Changes to a nanobody against a Flavobacteriaceae antibiotic biosynthesis monooxygenase

The target, an antibiotic biosynthesis monooxygenase from Flavobacteriaceae, or possibly one domain of it: MIQRIWHGYTAPENAEAYETLLKEDIMPGIANKQIPGYLGMQILRRVSEENQGEIEFITIMNFSKLEDIKGFVGKNYAMANLPEKAVKLMKRYDTQSQHYDIRDQQEY

The starting nanobody: EVQLQASGGGLVQAGGSLRLSCAASRSDVGFYYMGWYRQAPGKQRELVASIDGFGDEKYPDSVKGRFAISRDNAENTVYLQMNSLKPEDTAVYYCNTKDLNGEEFWGQGTQVTVSS

Backbone model:
Amino acid sequence: MIQRIWHGYTAPENAEAYETLLKEDIMPGIANKQIPGYLGMQILRRVSEENQGEIEFITIMNFSKLEDIKGFVGKNYAMANLPEKAVKLMKRYDTQSQHYDIRDQQEY
Amino acid sequence: EVQLQASGGGLVQAGGSLRLSCAASRSDVGFYYMGWYRQAPGKQRELVASIDGFGDEKYPDSVKGRFAISRDNAENTVYLQMNSLKPEDTAVYYCNTKDLNGEEFWGQGTQVTVSS
């Protein structure tokens, strides 16, 4: 199982709108497309006590294998793949995503 | 430099169909927006269809139900299936894409002529 991780940053005033967009539109929309090998998504918002002028979000997409990711984004799978409506809410964002193989996972 | 190669235009009778394709010259460039625009003589260029990185499609009412955009991310190629063509669809059709840095790219265009 491969995790595809992406970072995006909103202005503070766009953070609630972006989080709502992710939860209510983007995540269900991706699920409904039945992308081959796609297993699910986690949405993270950075916890911080400091105002940094931006709010960091992470999306973690789980795929069965790397080839399924290439089917999603193309041959250069490190490139980010973004819906236009998300880009409109970003202050800045990573143009690349990182990919990790899960080696161990434990629950306590 | 990204170059877009559009093809599939030509002469067709009203009620007929055409399929346009647009391939990017490089497969190593990511795009979050791909679209088709058309321009008839004496008119402004107008959006005909668009698709984003997640496959969300948009169409103006003038072509909705007749035109279908699709995307092959593996080949960095976008397609426009045009059905039930009308003489008013006659135009030069341009493919357009936006990369992740906000850079916009246009193809040279392909002529579509629909005869009555």

The site includes the target's helical residues I26, I30, K33 and F72, the stretch from M79 to K88, and Y93 and T95. All three nanobody CDRs reach it, as does framework N73. Numbering is sequential along each chain rather than by an antibody scheme.

All structures and outcomes here come from comparing predicted complexes, not from measurement. Each design changes nanobody residues in the baseline, the best design so far, and only an improvement replaces that baseline.

1. D52G removes a CDR2 aspartate that packs on target P83 and hydrogen-bonds to the backbone of E84. Predicted affinity is lower, and the model finds no reliable pose. Glycine cannot supply that side-chain bond, which probably helps position the loop.

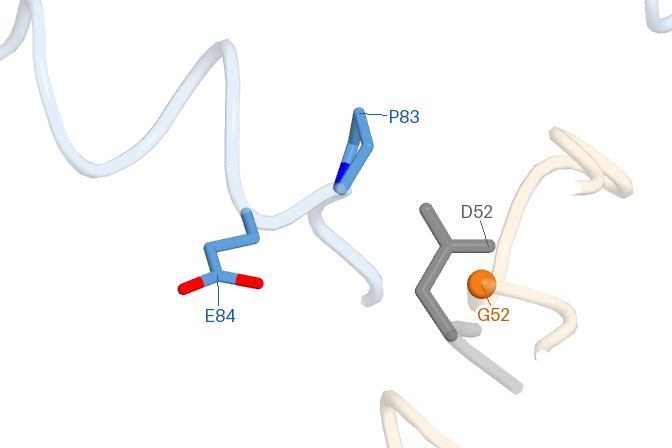
D52G near target P83 and E84, with the old side chain gray, the new one orange and target residues blue. Only one of the repeated predictions is pictured each time, with dashes for its possible hydrogen bonds; the text counts only contacts that most of the models share.

2. D28N+L100W alters CDR1, where D28 grazes target N76 and M79, and CDR3, where L100 packs on A80, L82 and T95 and bonds through its backbone to Y93. The pair is disfavored by the calculation, and its placement is uncertain. Tryptophan may be too bulky, though neither change is isolated.

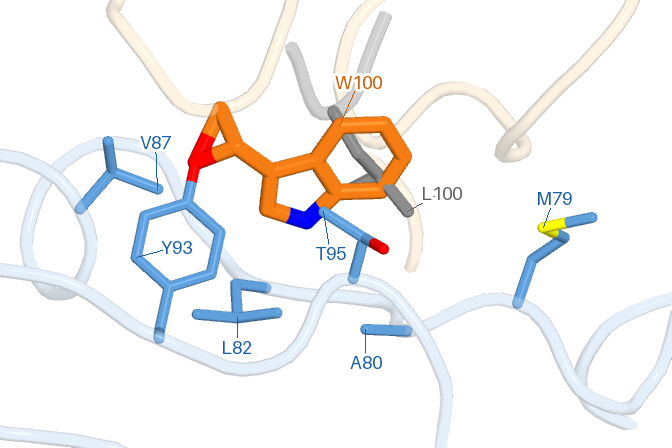
L100W with target A80, L82, Y93 and T95.

3. Y32L replaces a CDR1 tyrosine lying against target E84 and V87. Predicted affinity is about the same, so tyrosine stays. The leucine packs on target L82 while nanobody F54 loses its contact there, apparently an even trade.

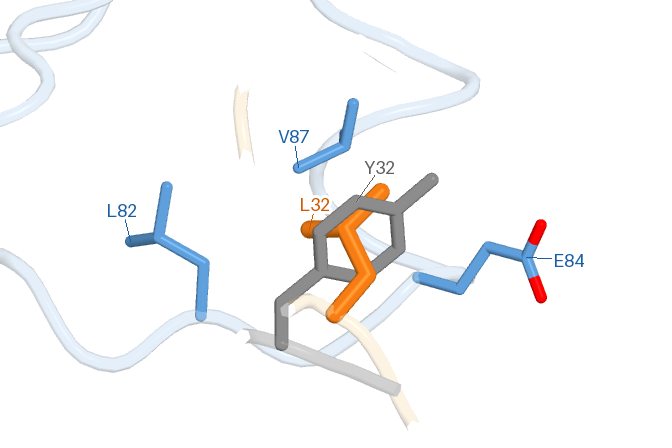
Y32L with target L82, E84 and V87.

4. G30E adds an acidic side chain to CDR1, where glycine only brushes target M79. This is expected to reduce affinity. No convincing pose emerges, and so slight an original contact does not explain why.

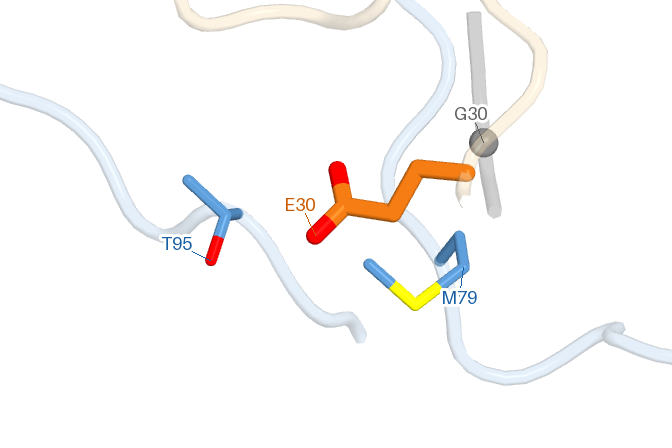
G30E near target M79 and T95.

5. M34S+L100G shrinks both M34, a CDR1 residue without a steady target contact, and the leucine on target A80, L82 and T95. Predicted affinity falls, and the binding mode is unresolved. Lost CDR3 packing is plausible, but serine could also unsettle the nanobody's own fold.

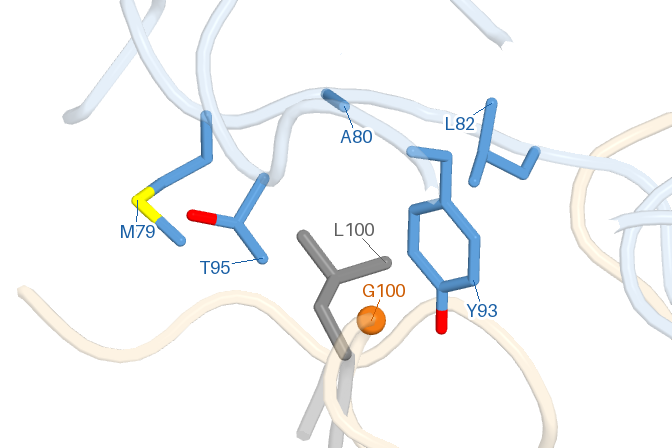
L100G overlaid on the earlier pose, beside target A80, L82 and T95.

6. Y32F+L100F puts phenylalanine in place of the tyrosine on target E84 and V87 and the leucine on A80, L82 and T95. The calculation disfavors it and gives no dependable complex. One change drops a hydroxyl and the other adds bulk; either could be responsible.

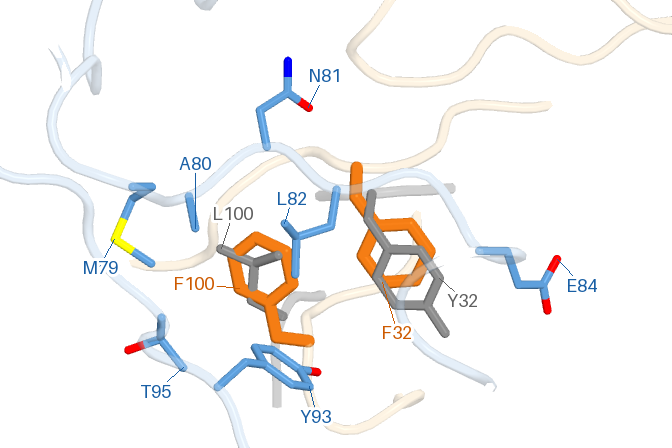
Y32F+L100F with target A80, L82, E84 and T95.

7. K98L+L100V changes two CDR3 residues, a lysine at the fringe of target E84 and the leucine on A80, L82 and T95. Predicted affinity is lower, without a trustworthy pose. Losing a positive charge near E84 may matter, but this design cannot separate that from the shortened side chain.

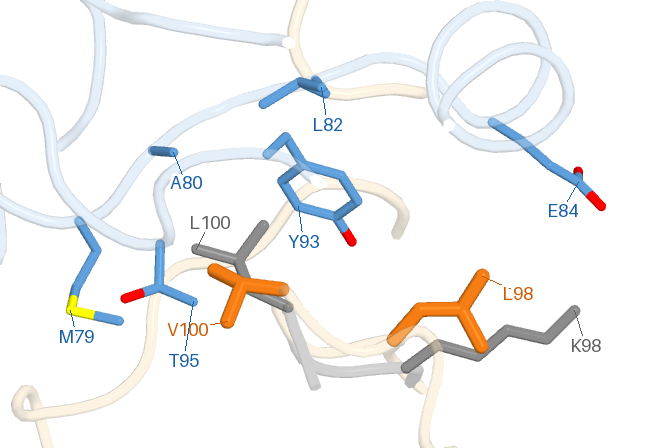
K98L+L100V with target A80, L82, E84 and T95.

8. F54D replaces the CDR2 ring that packs among target I26, I30, F72, N81, L82 and P83; the residue's backbone also bonds to K33. The change is expected to reduce affinity, and the model cannot place the nanobody with confidence. A short carboxylate would presumably underfill this largely hydrophobic pocket and be costly to bury.

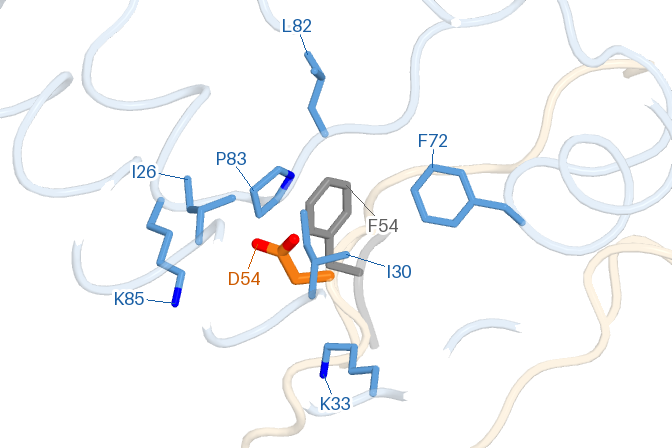
F54D overlaid on the earlier pose, among target I26, I30, F72 and P83.

9. Y32F+D52T alters the tyrosine on target E84 and V87 and the aspartate bonded to the E84 backbone. The design is disfavored by the calculation, with no settled pose. Threonine may not reproduce aspartate's hydrogen bond, although Y32F clouds the comparison.

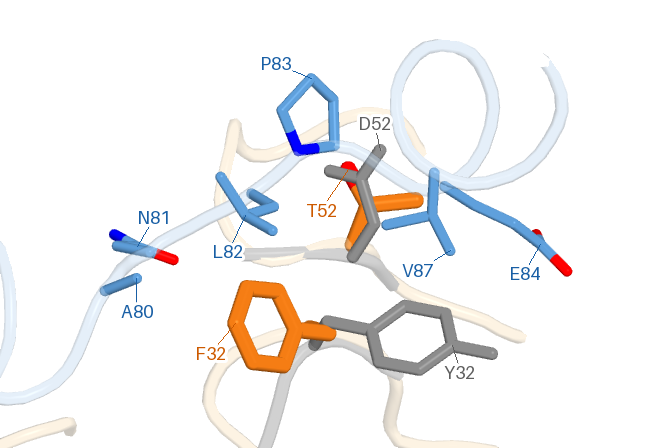
Y32F+D52T overlaid on the earlier pose, near target P83, E84 and V87.

10. G53R+L100F enlarges a CDR2 glycine whose backbone bonds to target N81, along with the leucine on A80, L82 and T95. Predicted affinity drops and the pose is doubtful. Crowding at either position could account for it.

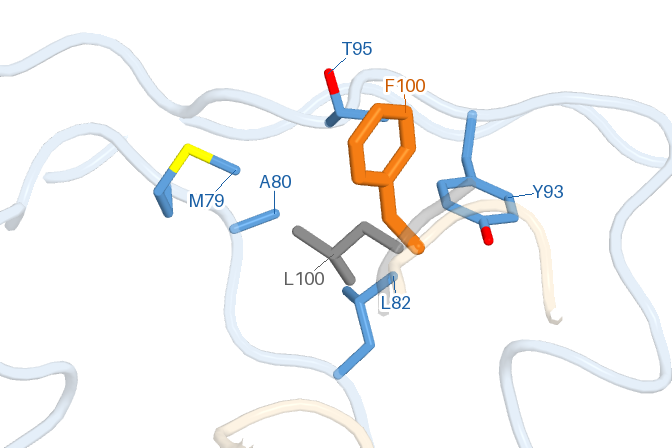
L100F overlaid on the earlier pose, beside target A80, L82 and T95.

11. G53D+F54M changes the glycine bonded to target N81 and the neighboring ring that sits among I26, I30 and F72. Together they are expected to reduce affinity, and no clear binding mode results. Methionine is hydrophobic but lacks the ring's shape, while aspartate may crowd the loop.

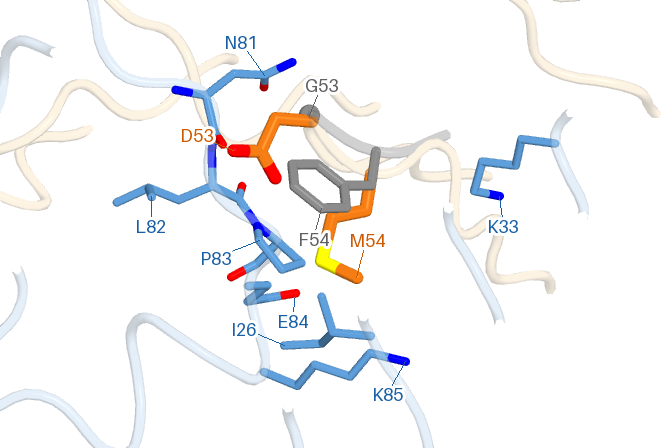
G53D+F54M overlaid on the earlier pose, near target I26, N81, L82 and P83.

12. G53F changes only the glycine bonded to target N81. Predicted affinity is lower, with no reliable placement. Basic, acidic and aromatic replacements have now all appeared in disfavored designs, suggesting that this close backbone approach leaves little room or needs a conformation that suits glycine.

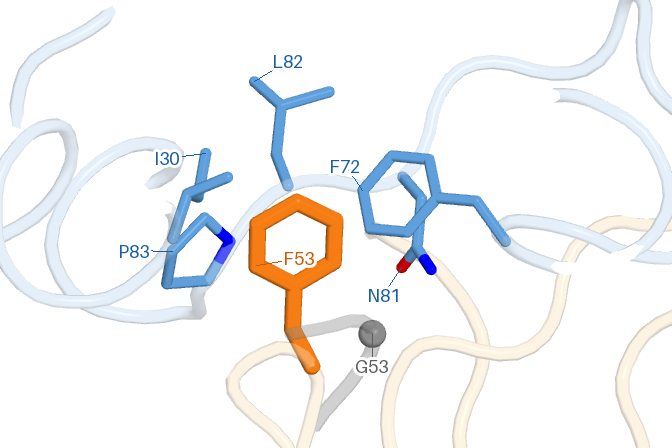
G53F with target F72, N81, L82 and P83.

13. L100F, on its own, puts a ring where leucine meets target A80, L82 and T95. The calculation disfavors it and leaves the complex ill defined. With the tryptophan design, this suggests a surface poorly shaped for aromatics.

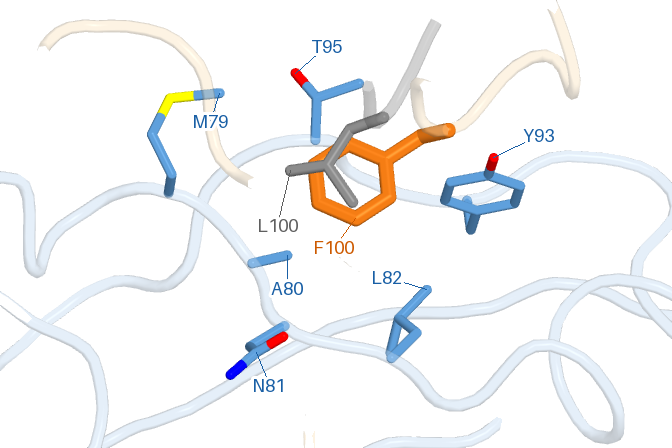
L100F with target A80, L82, Y93 and T95.

14. D28F+D56G replaces the aspartate grazing target N76 and M79 and a CDR2 aspartate that forms salt bridges with K33 and K85. Predicted affinity is lower and the pose uncertain. Glycine offers nothing in place of the bridges, but the new CDR1 ring could equally be at fault.

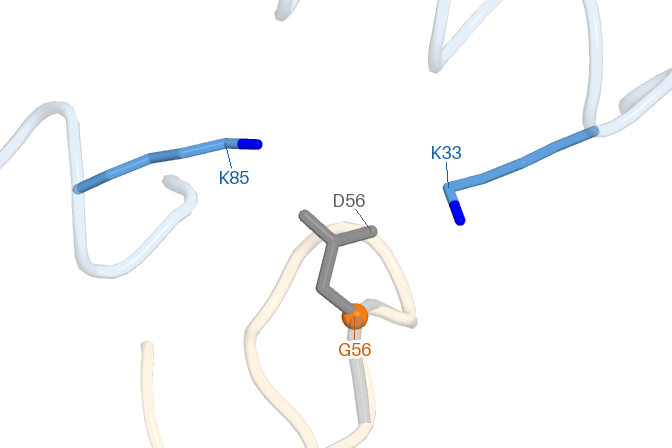
D56G overlaid on the earlier pose, near target K33 and K85.

15. Y32F alone removes the hydroxyl from the ring on target E84 and V87. It is expected to reduce affinity, and no credible pose is found. Leucine also lacks a hydroxyl yet was tolerated, so the contacts offer no simple explanation.

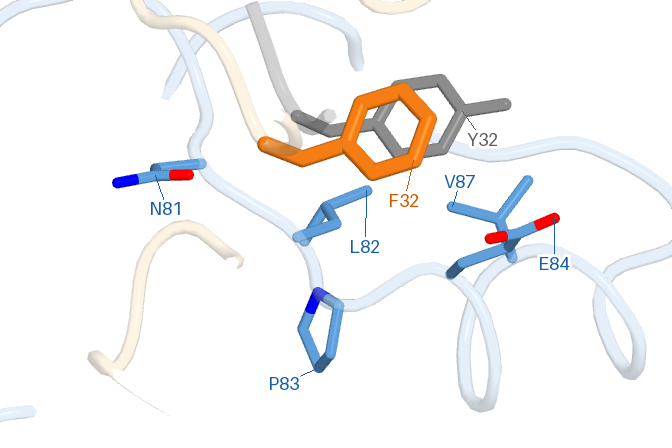
Y32F with target L82, E84 and V87.

16. D56F puts a ring in place of the aspartate bridging target K33 and K85. Predicted affinity is much higher, and this becomes the baseline. F56 packs on target I26, G29, K33, P83 and K85. Nearby, nanobody G53 gains a backbone-to-backbone bond with target L82, F54 reaches M61, and the backbone bond to K33 passes from F54 to G55. Exposed salt bridges are often worth little, whereas lysines have long nonpolar stems; covering those and the adjoining hydrophobic surface probably pays more.

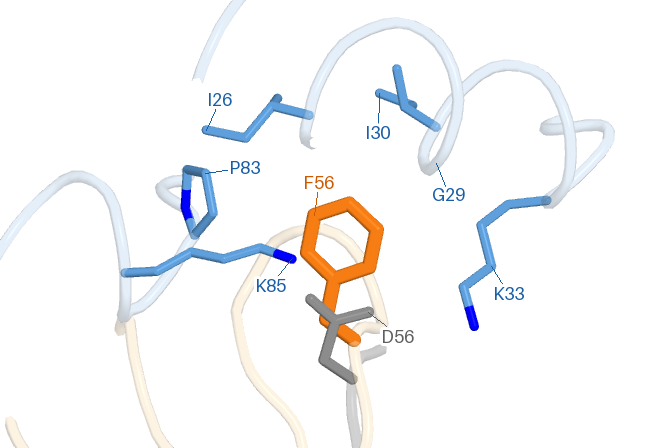
D56F among target I26, G29, K33, P83 and K85.

17. G55Y+L100V enlarges the CDR2 glycine whose backbone bonds to target K33 and shortens the leucine on A80, L82 and T95. The pair is favored by the calculation, and both changes join the baseline. Y55 keeps the backbone bond and packs on target K33, I35 and F72, while nanobody F56 adds a contact with I30. V100 retains A80, T95 and the Y93 bond, but loses L82. The added aromatic packing is a plausible source of the gain, though neither change is tested alone.

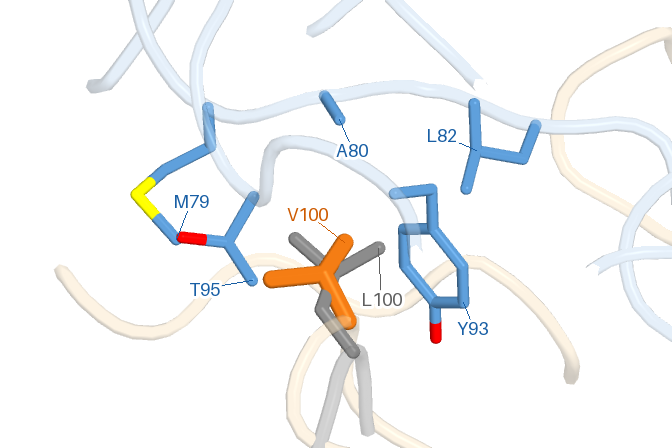
L100V with target A80, L82, Y93 and T95.

18. G30E+Y55F changes the glycine brushing target M79 and the tyrosine on K33, I35 and F72. Predicted affinity is essentially unchanged, and neither is kept. F55 preserves the tyrosine's contacts, suggesting a dispensable hydroxyl. E30 packs on target G74, N76 and M79 and bonds to the K75 and N76 backbones, while nanobody Y32 loses its contact with target E84. Glutamate, disfavored earlier, is accommodated in this context without net benefit.

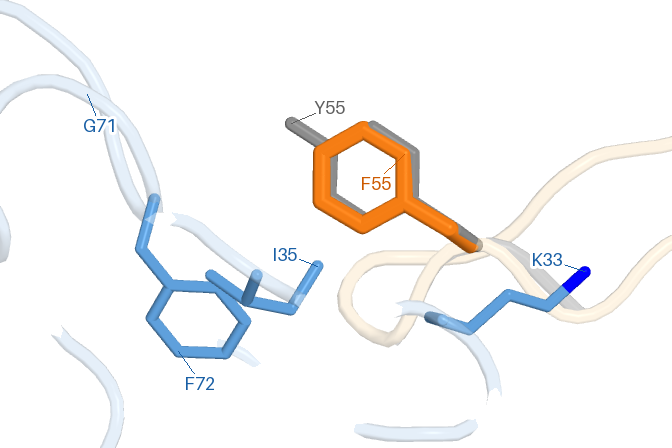
Y55F with target K33, I35, G71 and F72.

19. G30N+Y33L changes the same glycine beside target M79 and a CDR1 tyrosine that packs on E84. This is expected to enhance affinity, and both are kept. N30 hydrogen-bonds to the target's N76 backbone and packs on N76 and M79; L33 still meets E84. A neutral amide may secure this loop without the cost of desolvating a charge, but the credit cannot be divided between the changes.

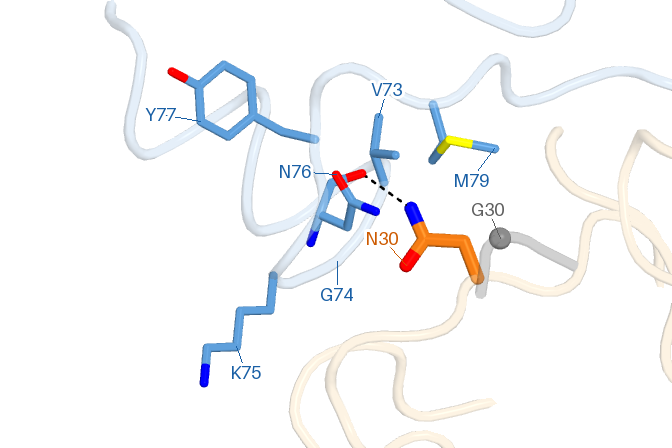
G30N with target K75, N76 and M79.

The best design carries G30N+Y33L+G55Y+D56F+L100V, with a confidently modelled interface and much higher predicted affinity than the start: EVQLQASGGGLVQAGGSLRLSCAASRSDVNFYLMGWYRQAPGKQRELVASIDGFYFEKYPDSVKGRFAISRDNAENTVYLQMNSLKPEDTAVYYCNTKDVNGEEFWGQGTQVTVSS

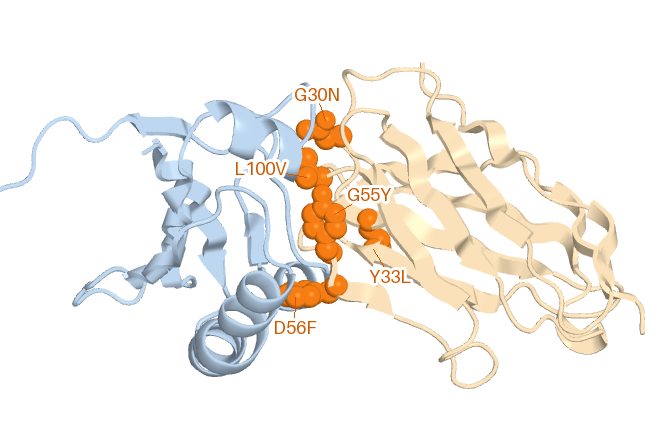
The final complex, with the target pale blue, the nanobody pale orange and side chains that differ from the start as orange spheres.

The predictions favor an interface centered on three consecutive CDR2 aromatics. F54 fills the pocket lined by target I26, I30, M41, M61, F72, L82 and P83; tyrosine, or perhaps phenylalanine, at 55 covers K33, I35 and F72; and F56 lies between K33 and K85, where a ring does much better than a complementary charge. Just before them, D52 and G53 supply hydrogen bonds to the target's N81 to E84 stretch and are best left alone.

Around this core, the calculation favors a modest aliphatic residue at nanobody position 100, against target A80 and T95, with its backbone bonded to Y93. In CDR1 it accepts tyrosine or leucine at 32, and favors asparagine at 30, reaching the target's N76 backbone, together with leucine at 33. The changes to avoid, on these predictions, are losing the aspartate at 52, adding bulk at 53, putting an acid at 54, and placing phenylalanine at 32 or an aromatic at 100.